Engineer: What is the target?

Analyst: It is a histidine phosphatase family protein from Burkholderia, possibly just one domain of it. The site spans strand edges, neighbouring helices and several loops.

Engineer: Here is the target sequence: LRSLGGARASRVWSSPLARCADVARALAGGVRAPLEIDPRLREIDFGAWEMQSWDAIGRDALDRWSADLMHAREHGGESAAQFVARVRPAFATLAVAARTSWVLTHAGVIRALASHALDAPLDAMLARPIAMGGIVWLRCDEGGDSDCARGWRIAHWDE

And here is the starting minibinder: MDIILVNEFNEEFTKEATKKLSESDDDLYEELKEIKDELKKKGPDPRPSSDFFYNPLKYLKKR

Here is the predicted structure of the unmutated complex.
Amino acid sequence: LRSLGGARASRVWSSPLARCADVARALAGGVRAPLEIDPRLREIDFGAWEMQSWDAIGRDALDRWSADLMHAREHGGESAAQFVARVRPAFATLAVAARTSWVLTHAGVIRALASHALDAPLDAMLARPIAMGGIVWLRCDEGGDSDCARGWRIAHWDE
Amino acid sequence: MDIILVNEFNEEFTKEATKKLSESDDDLYEELKEIKDELKKKGPDPRPSSDFFYNPLKYLKKR
């Protein structure tokens, strides 16, 4: 029942997709904080696979994709490398814009942002599921060393 | 400094979350967790679209 976010200066950021932006607008109103829609926060373009079942995609295609995870474009969309390249610059904005930044986004983006915050490869962020509607909370404690970049940690991860 | 990353809801729960957050003037973090907990009772969504990295890799590991 206790609030876990306590920071006064808040901002809300969102993917442009309606299912994120709709929630973000309501949240921004509730916390009385500015909302910014940032296209860099949209999910990876998974091309032809986006509305397909496992059977329609096929195990062979998935095997080929996973064998070159960072660069494969078997689906015709974005490689993971292209995706990360557009997502990671958003972290710098999020990290300095406010004491608390709320970010309505997608699982792939969360993994890319967490990877960047921890200075860890994307592979390291793939071991845990992320619950739909779940929260991944990144925290940097300013009372420690002078370099927040070394202080980012995962405070919470909803599986 | 805090960055609170909120994963998307499905269509049904997007409407519920939007409505509840618009009506609440209390602990919005707790409201989000309650909605997530309700959605979680429906089980994980294994489709590639719900998590484009995790779901396919998990599927491949099953055989």

How does it sit?

Analyst: Its opening strand pairs with target strands around V103 and V136. Its first two helices lie alongside, while a loop and third helix reach toward target F46, W54 and W65. All structures and binding effects here are computed, so however plausible, they remain unmeasured predictions.

Engineer: Would one predict weaker binding with the binder mutations I to S at position 3, F to W at position 9 and L to P at position 57?

Analyst: Yes, weaker binding is predicted. On the strand, serine keeps its backbone bond but gives up isoleucine's hydrophobic contact with target F91, L94, A95 and W152. Binder W9 adds target M132, while P57 trades target W65 for W54. The vacated hydrophobic patch is a plausible cost.

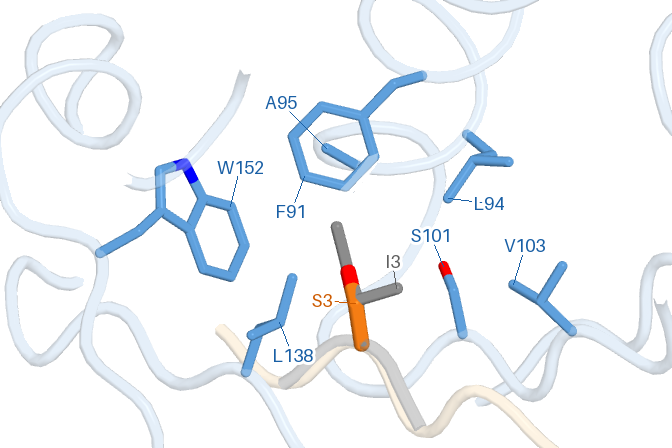
I to S at position 3 near target F91, L94 and W152, with the old side chain gray, the new orange and target residues blue. Here and below, any dashes link polar atoms that lie close in one sampled model; the text follows the consensus of the predictions, so the two can differ.

Engineer: Would M to L at position 1, A to L at position 17 and F to M at position 53 strengthen the starting design's grip?

Analyst: No, the predicted grip weakens greatly. In the third helix, binder F53 fills a pocket of target I44, A80, F83, G108, L122 and L126; flexible methionine leaves it for F46 and A107. Binder L1 also reaches less of the target, while L17 still meets target V23.

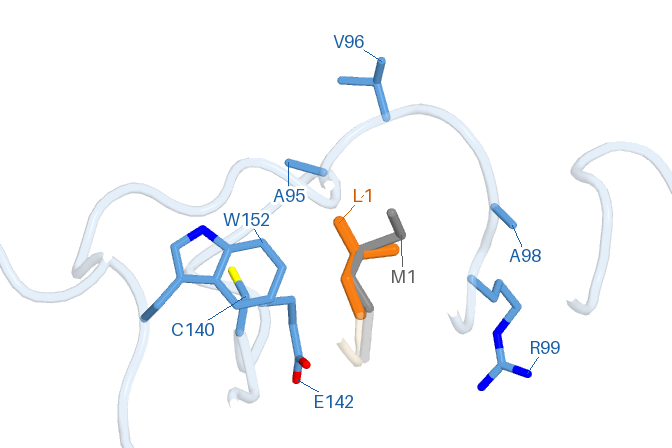
M to L at position 1, near target R99 and W152.

Engineer: Will L to I at position 5, L to A at position 21 and L to M at position 60 let the binder engage more strongly?

Analyst: No, far less strongly in the prediction. Binder I5 and A21 keep their partners, including target I110 and L27 respectively, while M60 loses a backbone bond to target R59. These modest changes don't explain so large a drop.

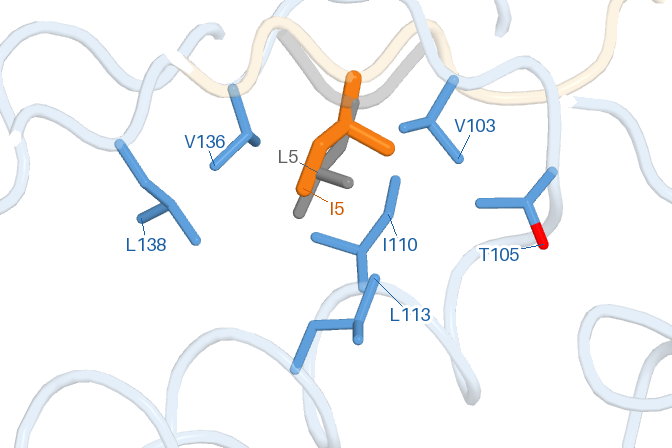
L to I at position 5, among target V103, I110 and L138.

Engineer: What is the net effect of T to V at position 14, D to E at position 26 and K to Q at position 33?

Analyst: A predicted net gain, so this variant becomes the current lead. In the first helix, V14 touches target D22 as well as R19, and nearby binder E11 gains a salt bridge to R19. Binder Q33 replaces lysine's bonds to target H156 and D158 with a hydrogen bond to D158. Position 26 still has no steady contact. No mutation can be credited alone.

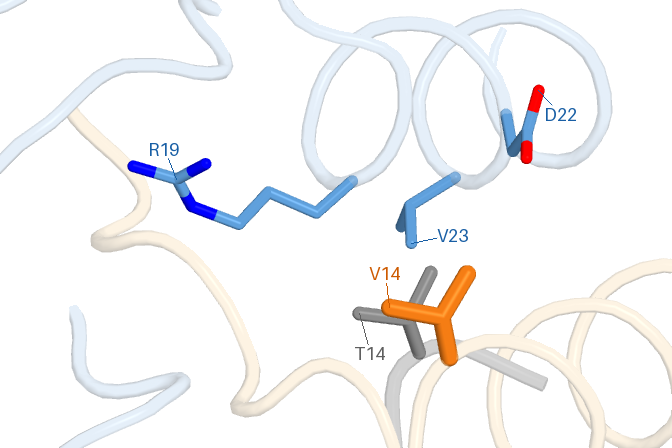
T to V at position 14, beside target R19, D22 and V23.

Engineer: Up, down or flat: how do F to L at position 9, D to E at position 51 and F to T at position 52 affect binding?

Analyst: Down, as modelled. The binder's loop residue F52 lies against target E43, I44, F46 and E50; small, polar threonine meets W54 instead, and binder F53 partly leaves its pocket. Binder E51 keeps the salt bridge to target R111, while L9 only grazes target V23. The rings may steady both loops.

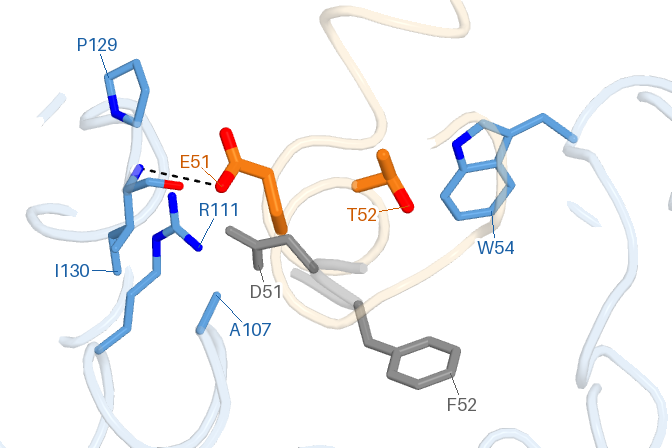
F to T at position 52 and D to E at position 51, near target W54 and R111, with the old binder overlaid on the new pose.

Engineer: After I to S at position 4, E to Y at position 8 and E to M at position 11, does the binder attach better?

Analyst: No, it is predicted to attach far less well, and no reliable pose emerges. In the current lead, binder I4 covers target W102 and W137, and both glutamates pair with target R19. Removing hydrophobic cover and charge pairing together may be too much.

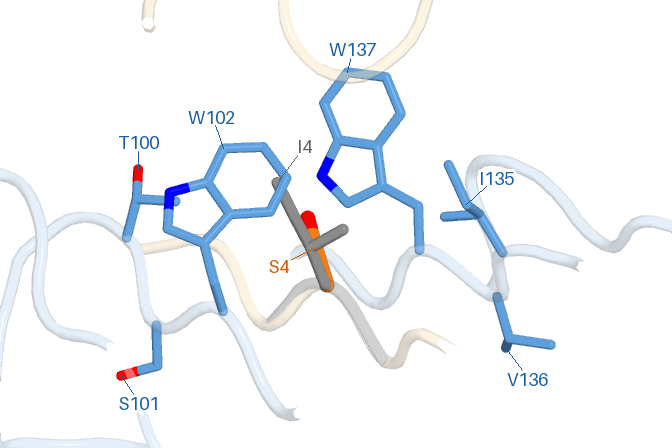
I to S at position 4, near target W102 and W137.

Engineer: Is weaker binding expected with L to V at position 32, F to I at position 53 and Y to F at position 59?

Analyst: Yes, much weaker binding is expected. Binder I53 leaves the pocket, as methionine does, suggesting that it suits a flat aromatic ring. Shorter V32 loses target W102, and F59, lacking the hydroxyl, loses the hydrogen bond to target D55.

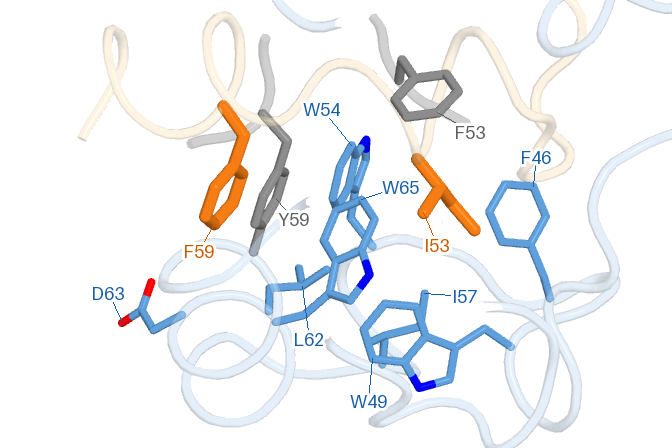
F to I at position 53 and Y to F at position 59, near target F46, W54 and W65, with the old binder overlaid on the new pose.

Engineer: Would F to W at position 9, R to L at position 47 and N to V at position 55 strengthen the grip?

Analyst: No, the modelled grip is much weaker. Binder W9 keeps target V23 and G133, V55 keeps target W54, and L47 makes little contact. Binder L57 slips off target W65, hinting at a shifted third helix, but the cause is unclear.

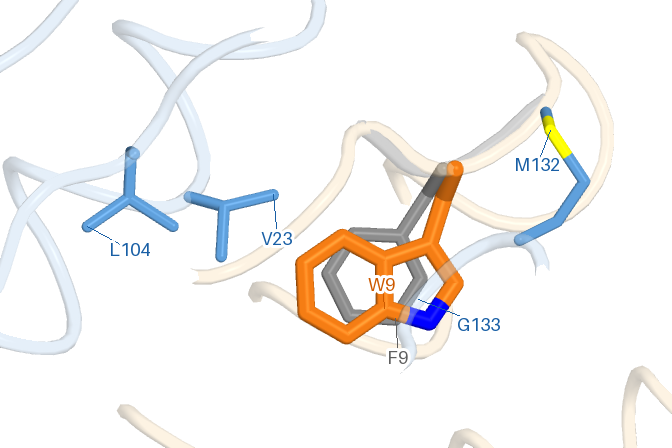
F to W at position 9, near target V23 and G133.

Engineer: Will L to V at position 28, D to N at position 51 and Y to A at position 59 make engagement stronger?

Analyst: No, weaker engagement is expected. Neutral N51 loses the salt bridge to target R111, and tiny A59 loses tyrosine's hold on target W54, D55 and L62. Either could matter. In the second helix, V28 keeps its partners and adds target W102.

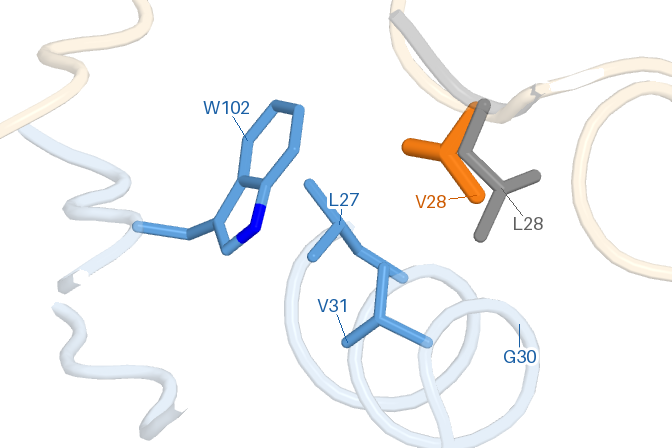
L to V at position 28, near target L27, V31 and W102.

Engineer: What is the net effect of I to M at position 4, E to Q at position 8 and L to A at position 60?

Analyst: No clear net effect is predicted, so the current lead stays. Binder M4 still covers target W102 and W137, and Q8 hydrogen-bonds to target R19 and H106 without a charge. A60 loses most of leucine's contact around target L62. Apparently neither that contact nor the charge at position 8 is essential.

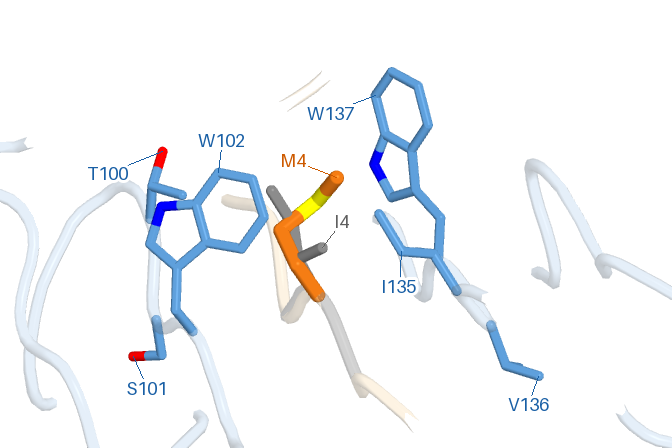
I to M at position 4, near target W102 and W137.

Engineer: Up, down or flat for I to V at position 4, N to V at position 7 and L to R at position 60?

Analyst: Sharply down in the prediction. On the strand, N7 hydrogen-bonds to the backbone of target A107 and A131, which valine's side chain cannot do. Binder V4 loses target T100 and I135, and R60 leaves target R59. Methionine and alanine lose similar contacts there with little effect, making position 7 a suspect.

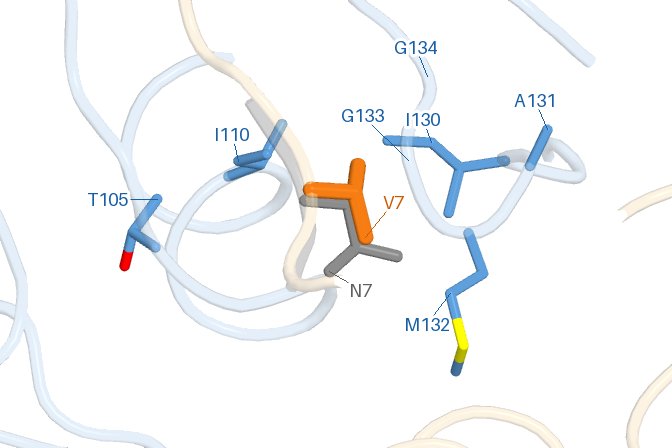
N to V at position 7, near target I110, I130 and A131.

Engineer: After I to K at position 4, K to M at position 36 and P to Y at position 48, does it attach better?

Analyst: No, far worse attachment is predicted. Binder K4 loses target I135 and brings a charge to a largely hydrophobic surface. In the second helix, M36 cannot keep lysine's salt bridge to target D158. The loop's Y48 meets target R19 instead of W54.

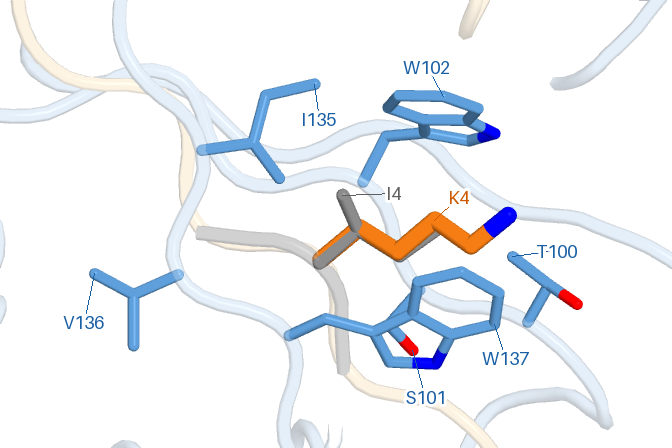
I to K at position 4, near target T100, W102 and W137.

Engineer: Is weaker binding predicted with V to E at position 6, S to Y at position 22 and Y to R at position 59?

Analyst: Yes, far weaker binding is predicted, with no trustworthy pose. Binder V6 rests against target L104, where glutamate might bury a charge. Arginine would replace the tyrosine beside target R59, risking repulsion. The original S22 only brushes target A26.

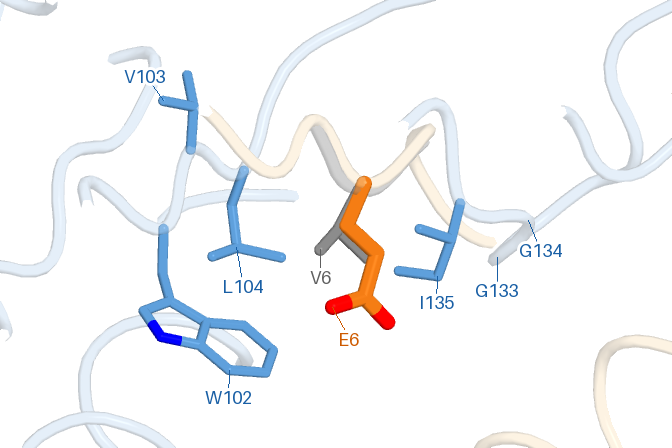
V to E at position 6, near target V103 and L104.

Engineer: Would I to K at position 4, K to L at position 36 and F to W at position 52 strengthen the grip?

Analyst: No, the computed grip weakens greatly. Binder K4 again loses target I135, and L36 forfeits the salt bridge to target D158. Bulkier W52 leaves phenylalanine's site for target W54, so aromatic character alone seems insufficient there.

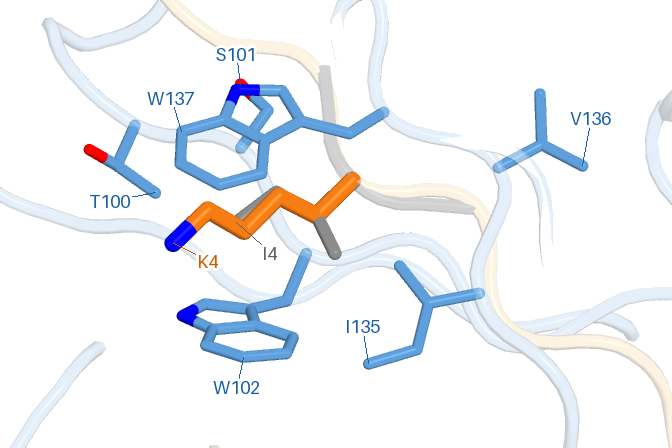
I to K at position 4, beside target W102, I135 and W137.

Engineer: Will V to L at position 6, L to M at position 57 and R to E at position 63 make engagement stronger?

Analyst: No, it is expected to be far weaker, although E63 removes a like-charge approach to target R59. Binder M57 loses target W65. L6 keeps its backbone bonds, but binder I4 loses target T100 and I135, so the larger leucine may disturb the strand's fit.

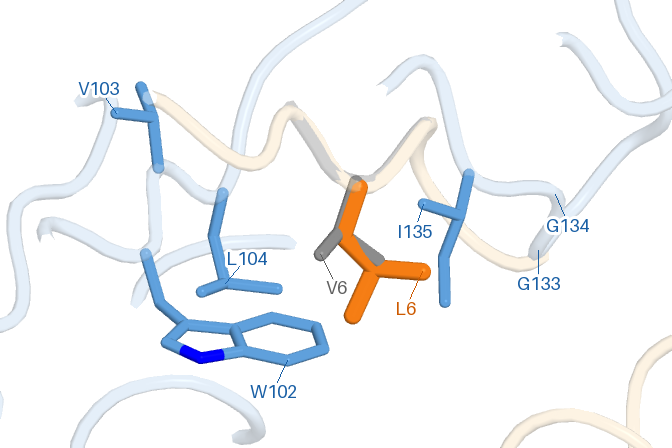
V to L at position 6, near target L104 and G133.

Engineer: What is the net effect of I to Y at position 4, T to V at position 18 and S to K at position 49?

Analyst: A predicted net gain, making this the current lead. Binder Y4 keeps all of isoleucine's partners, and its ring may suit target W102 and W137. In the loop, where serine has no steady contact, K49 bonds to the backbone of target Q52 and lies against W54. Binder V18 loses target A26, while binder F9, N10 and F13 gain target M132. The mutations' separate contributions are unknown.

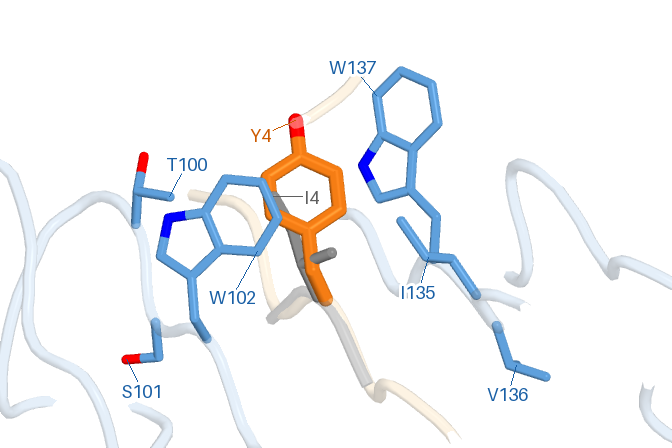
I to Y at position 4, near target W102, I135 and W137.

Engineer: Up, down or flat for L to P at position 28, P to Y at position 48 and F to P at position 52?

Analyst: Down, as computed. Binder Y48 loses proline's backbone bond to target W54, and P52 keeps target F46 but loses E43, I44 and E50. Proline at position 28 may also strain the second helix.

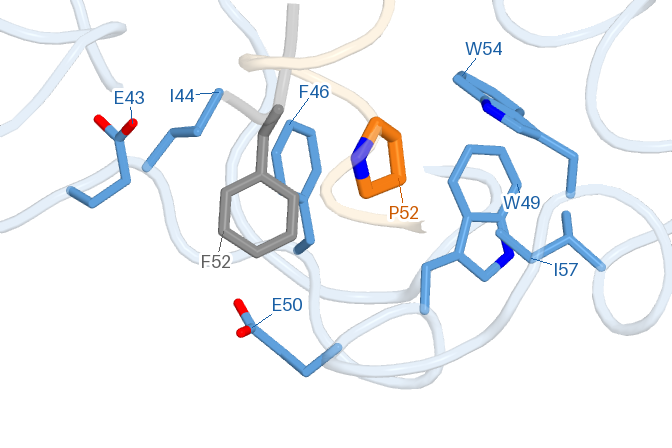
F to P at position 52, near target I44, F46 and W54.

Engineer: After P to Q at position 46, P to Y at position 48 and F to P at position 52, does it attach better?

Analyst: No, poorer attachment is predicted. Position 46 has no steady contact either way. Binder Y48 shifts to target M132, P52 only skims target W54, and binder D51 loses target R111. With position 28 intact this time, the shared loop mutations look like the likely cost.

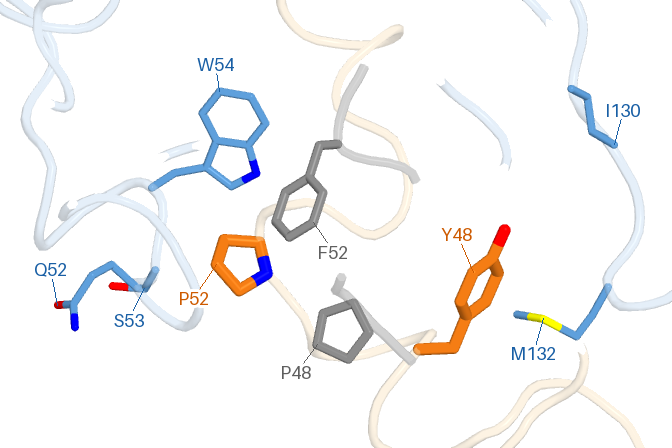
F to P at position 52 and P to Y at position 48, near target W54 and M132, with the old binder overlaid on the new pose.

Engineer: Which design is best overall?

Analyst: The one carrying V14, E26 and Q33 plus Y4, V18 and K49. It is predicted to bind better than the start, with a confidently modelled interface: MDIYLVNEFNEEFVKEAVKKLSESDEDLYEELQEIKDELKKKGPDPRPKSDFFYNPLKYLKKR

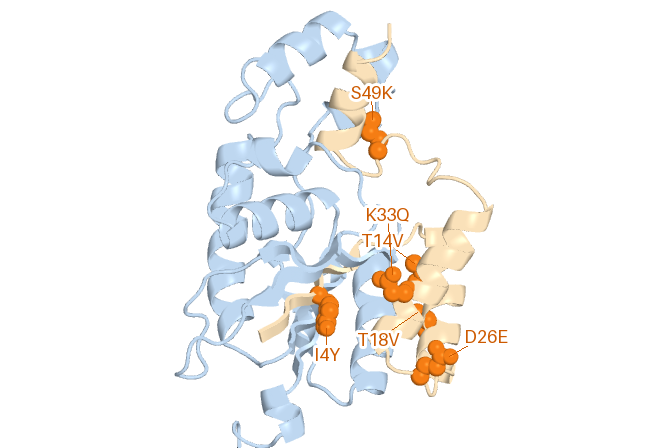
The final complex, with the target pale blue, the binder pale orange and side chains that differ from the start as orange spheres.

Engineer: What does this target want from a binder?

Analyst: The predictions favor a paired strand with hydrophobic side chains at binder positions 3 and 5, tyrosine or another sizeable uncharged residue at 4, compact valine at 6, and hydrogen-bonding residues at 7 and 8. They favor phenylalanine at 52 and 53, an acid at 51 facing target R111, lysine at 36 facing target D158, and keeping binder P48, L57 and Y59. They disfavor charged or tiny side chains on the strand's hydrophobic contacts, and replacing either of those phenylalanines. Because the mutations come in groups, each preference remains an inference.